Stepwise mutation of a nanobody against an Sm-like protein

A lone histidine, set in a loop and flanked by two isoleucines, marked the binding site on the target, a putative snRNP Sm-like protein. The site also took in an N-terminal helix and a C-terminal strand. Nothing was measured experimentally; all structures and binding effects were computational predictions.

Target: MEETLRPLDVLNSAKGTRVMVDLKNGKQLVGTLLAFDIHINIVLDDAEEIIENETKRKLGKIFVRGDTIISIAVK

Starting nanobody: EVQLVESGGGLVQPGGSLRLSCTASGMLSNILLMGWYRQAPGNQRELAATILFDGEIAYADSVKGRFTISRDKNTVYLQMNSLKPEDTAVYYCHLFKFVGGYKFRFYWGQGTQVTVSS

Numbering ran sequentially along each chain, not by an antibody scheme. In the starting model, the nanobody's CDR3 loop paired backbone to backbone with target Ile70, Ile72 and Val74. CDR1 and CDR2 lay against target Pro7, Leu8 and the stretch around His39.

Step 1. F53D in CDR2, with Y102G and K103V in CDR3, was predicted to stabilize the complex, and this design became the current lead. Phe53 had only grazed target Pro7, whereas Asp53 formed a salt bridge with target Arg6. Gly102 gave up packing on target Val74 and Lys75 but kept the backbone hydrogen bond, which needs no side chain. Position 103 shifted from target Ser71 to Ala73, a nonpolar match for valine. No mutation could be credited alone.

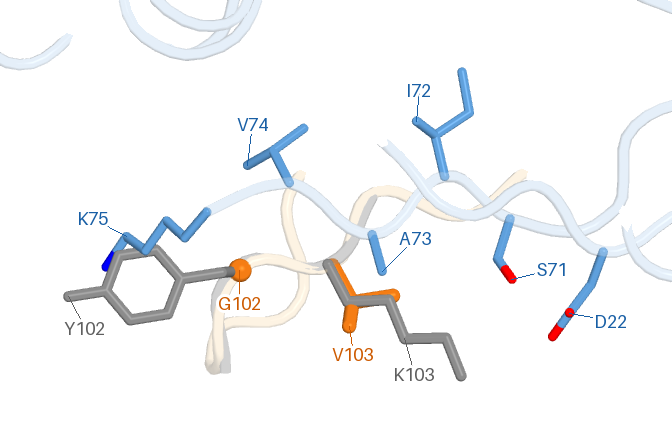
Y102G and K103V beside target Ser71 to Lys75, with old side chains gray, new ones orange and target residues blue. Here and below, any dashes link polar atoms that lie close in one sampled model; the description keeps to bonds found in a majority of the models.

Step 2. L32F, L52V and F104H were predicted to destabilize the complex greatly, leaving no reliable pose. Leu32 had covered target Pro7 and Leu8, Leu52 had met target Ile38, and Phe104 had spanned target Pro7, Val10, Leu11 and Val74. Resizing two hydrophobic contacts and making a third polar probably spoiled the fit.

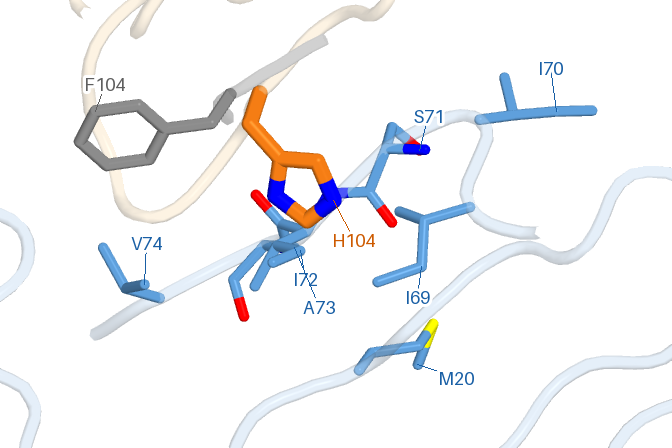
F104H laid onto the earlier pose, near target Met20 and Ile69 to Val74.

Step 3. The F98L mutant was expected to be a stronger binder and became the current lead. Phe98 in CDR3 had made no lasting contact, while Leu98 packed against target Val10. The smaller, branched side chain apparently suited this helix surface better.

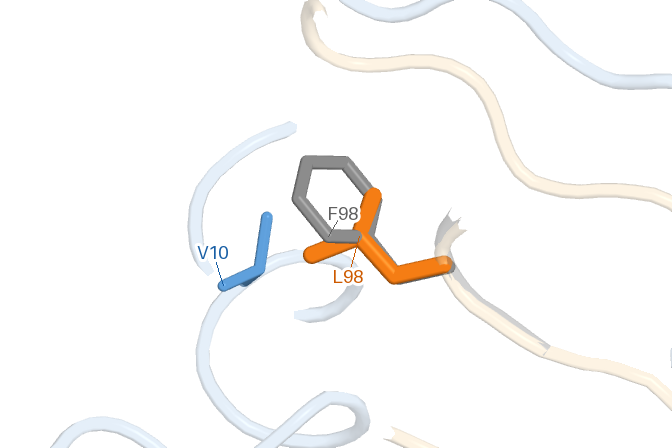
F98L beside target Val10.

Step 4. S29F, D54N and V99E gave what was expected to be a much weaker binder, which could not be placed with confidence. Asp54 had brushed target Leu8, and neither Ser29 nor Val99 had touched the target steadily, so the contacts did not explain the loss.

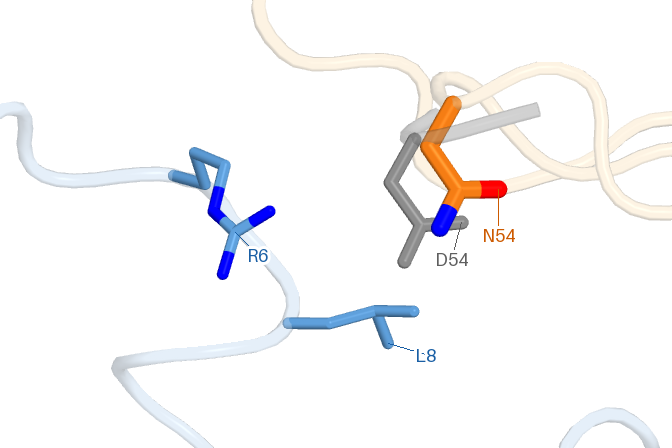
D54N near target Arg6 and Leu8.

Step 5. N30G, D53Y and V103K were predicted to destabilize the complex. Position 30 still skimmed target Pro7, but Tyr53 removed a negative charge near target Arg6. Lys103 returned from target Ala73 to Ser71, and binder Leu32 lost target Leu11. Any of these shifts may have contributed.

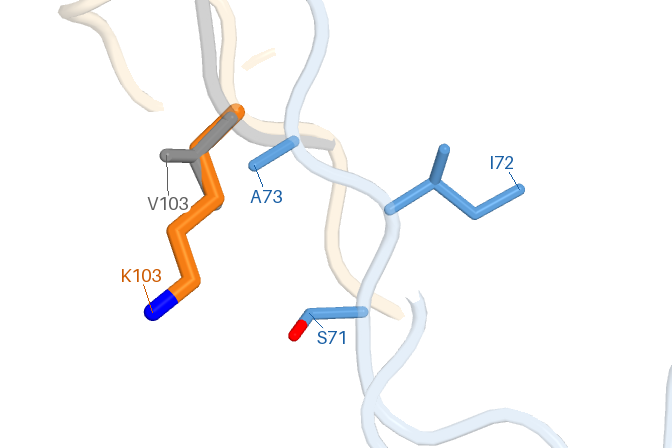
V103K beside target Ser71, Ile72 and Ala73.

Step 6. L28T, D54N and V99E were predicted to stabilize the complex and were carried into the current lead. Asn54 packed on target Leu8, while binder Asp53 gained packing on target Arg6 and a hydrogen bond to the Leu8 backbone. A neutral amide plausibly sat better than a carboxylate beside leucine. Positions 28 and 99 made no steady contact before or after. Since D54N and V99E also appeared in step 4, S29F was the likeliest cause of that loss.

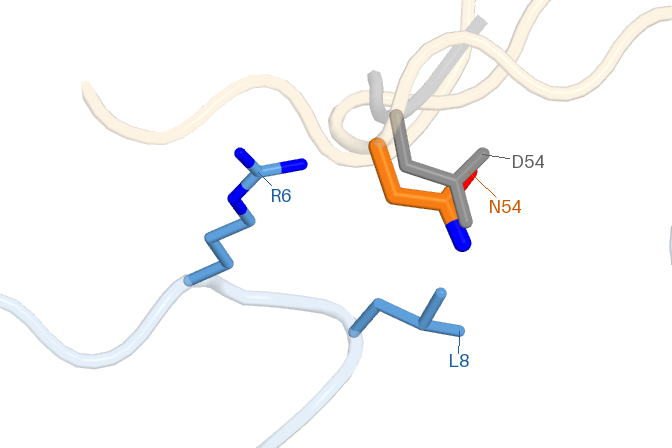
D54N with target Arg6 and Leu8.

Step 7. With L52F, N54H and I57V, all in CDR2, the nanobody was expected to be a weaker binder. Phe52 stayed on target Ile38, but His54 scarcely reached target Leu8, and position 57 lost its faint touch on target Ile38. Binder Asp53 lost both new contacts and binder Phe96 left target Ile72, suggesting a disturbance beyond the mutated sites.

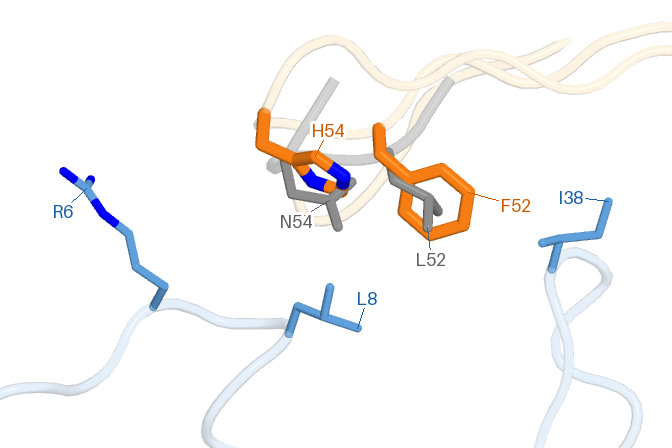
L52F and N54H near target Arg6, Leu8 and Ile38.

Step 8. L52F alone was predicted to destabilize the complex. The ring kept target Ile38 and added target Leu8, yet nanobody framework residue Tyr37 lost target Asp67. The extra bulk may have nudged the binder out of position.

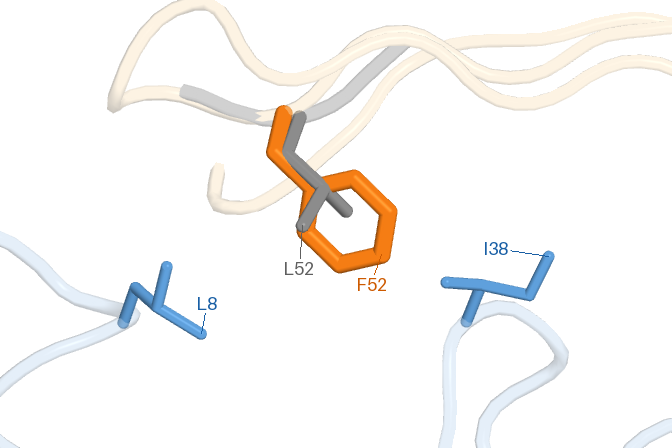
L52F with target Leu8 and Ile38.

Step 9. I31F, G55N and V103A were predicted to destabilize the complex severely, and no dependable pose emerged. Ile31 had grazed target Pro7, Gly55 had lacked a steady partner, and Val103 had packed on target Ala73. Reduced packing or altered loop shapes were possible causes, but the contacts could not distinguish them.

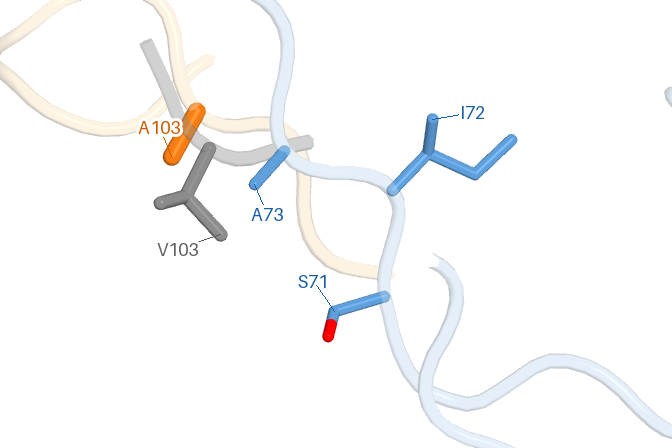
V103A laid onto the earlier pose, beside target Ser71, Ile72 and Ala73.

Step 10. F96E was expected to make a far weaker binder, and its placement was uncertain. Phe96 in CDR3 had rested on target Ile40 and Ile72. Glutamate probably both removed that packing and put a charge against a hydrophobic surface.

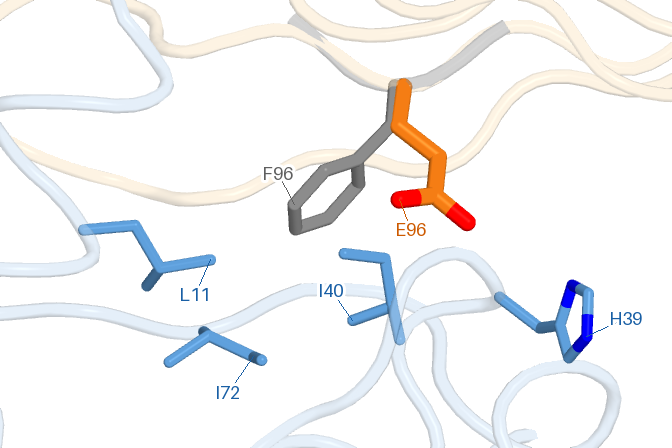
F96E laid onto the earlier pose, among target Leu11, His39, Ile40 and Ile72.

Step 11. L32Y, D53F and F106L were predicted to destabilize the complex greatly, again without a trustworthy pose. Leu32 had covered target Pro7, Leu8 and Leu11, and Phe106 had packed on target Ile40 and Ile69. Phenylalanine also lacked Asp53's hydrogen-bonding side chain. Each mutation put a contact at risk, but none was isolated.

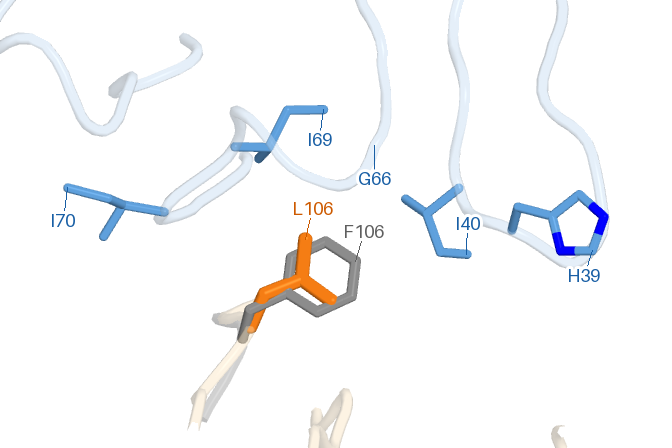
F106L near target Ile40, Ile69 and Ile70.

Step 12. N30M in CDR1 was predicted to leave stability about unchanged and was not kept. Methionine packed on target Pro7, which asparagine had only skimmed, but the added contact apparently mattered little.

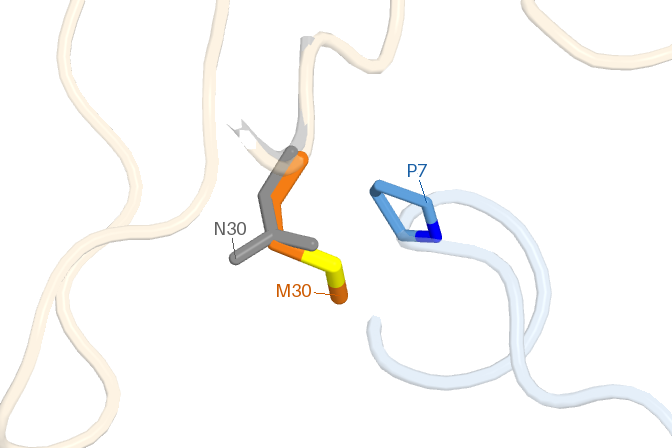
N30M beside target Pro7.

Step 13. The A58S mutant was expected to bind about as well as the current lead, which stayed in place. Both side chains packed on target Ile38, suggesting that this CDR2 position tolerated a hydroxyl without benefiting from it.

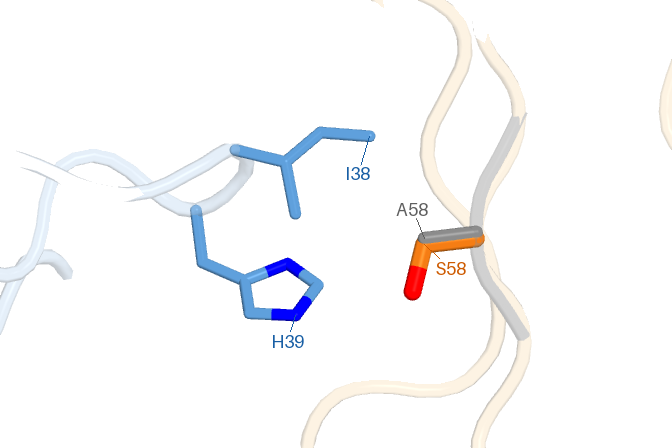
A58S beside target Ile38 and His39.

Step 14. N54W was predicted to destabilize the complex. Tryptophan still met target Leu8, and binder Leu98 gained target Pro7. However, binder Leu32 lost target Leu11, and binder Asp53 lost its hold on target Arg6 and the Leu8 backbone. The large ring probably displaced its neighbors.

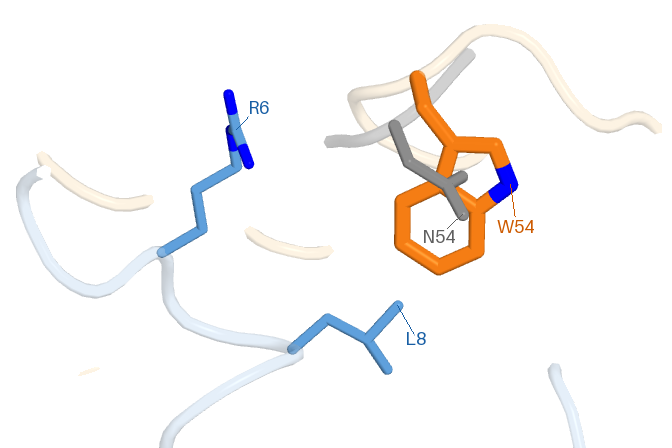
N54W near target Arg6 and Leu8.

Step 15. The design carrying D53N, A58F and F104L was expected to be a much weaker binder. Asn53 traded target Arg6 and the Leu8 hydrogen bond for Pro7, while Phe58 stayed on target Ile38. Leu104 kept target Val10, Leu11 and its backbone bond, but no longer reached Pro7 or Val74. Binder Leu32 lost target Pro7 and Leu11, and binder Asn54 slid from target Leu8 to Pro7. New helix contacts from binder Leu52 and Phe96 apparently did not compensate.

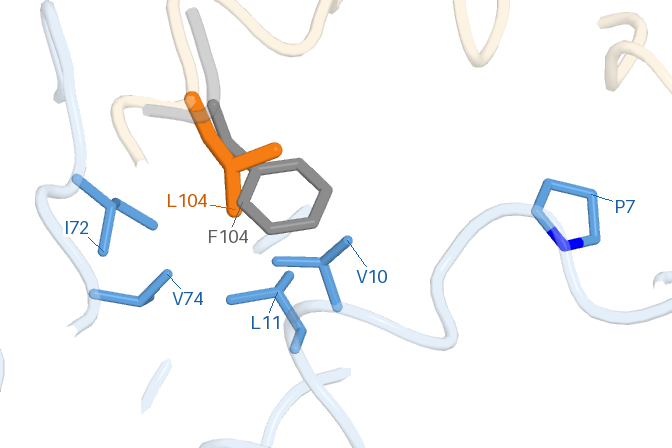
F104L among target Pro7, Val10, Leu11, Ile72 and Val74.

Step 16. N30M, G102Y and F106V were predicted to destabilize the complex greatly. Met30 packed on target Pro7 and Tyr102 on target Lys75, and the backbone pairing survived. Val106, however, packed on target Ile70 instead of Ile40 and Ile69. Binder Leu32 and Phe96 picked up those two isoleucines, while contacts with target Arg6, Leu11 and Ser71 were lost. With N30M neutral alone, losing the Phe106 ring seemed the likeliest cause, though G102Y could not be excluded.

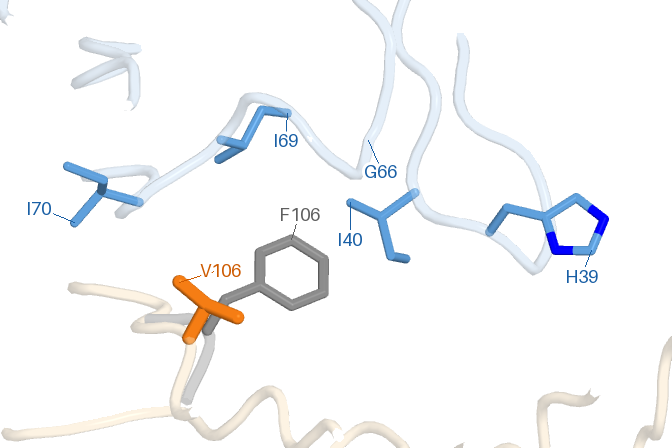
F106V near target Ile40, Ile69 and Ile70.

The best design came from step 6 and carried L28T, F53D, D54N, F98L, V99E, Y102G and K103V. It was expected to be a far stronger binder than the starting nanobody, and its interface was modelled with confidence.

Final nanobody: EVQLVESGGGLVQPGGSLRLSCTASGMTSNILLMGWYRQAPGNQRELAATILDNGEIAYADSVKGRFTISRDKNTVYLQMNSLKPEDTAVYYCHLFKLEGGGVFRFYWGQGTQVTVSS

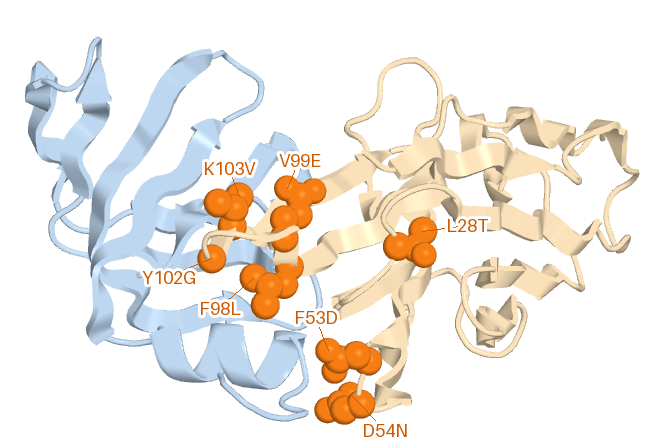
The final complex, with the target pale blue, the nanobody pale orange and side chains that differ from the start as orange spheres.

The predictions favored a binder that paired its backbone at positions 102, 104 and 106 with the target's C-terminal strand and covered the adjoining surface with hydrophobic side chains. Binder Phe96 and Phe106 served target Ile40, Ile69 and Ile72, while binder Phe104 bridged helix and strand. Leucine suited binder positions 32 and 98 on the helix and position 52 on target Ile38, with valine at 103 and a small residue at 58. Near target Arg6 and Leu8, the favored pair was an aspartate at binder position 53 and a compact, neutral asparagine at 54. The predictions disfavored glutamate at 96 and bulky rings at 52 or 54. Replacing Phe104 or Phe106, or enlarging Leu32, also looked risky, although those mutations were only tried in combination with others.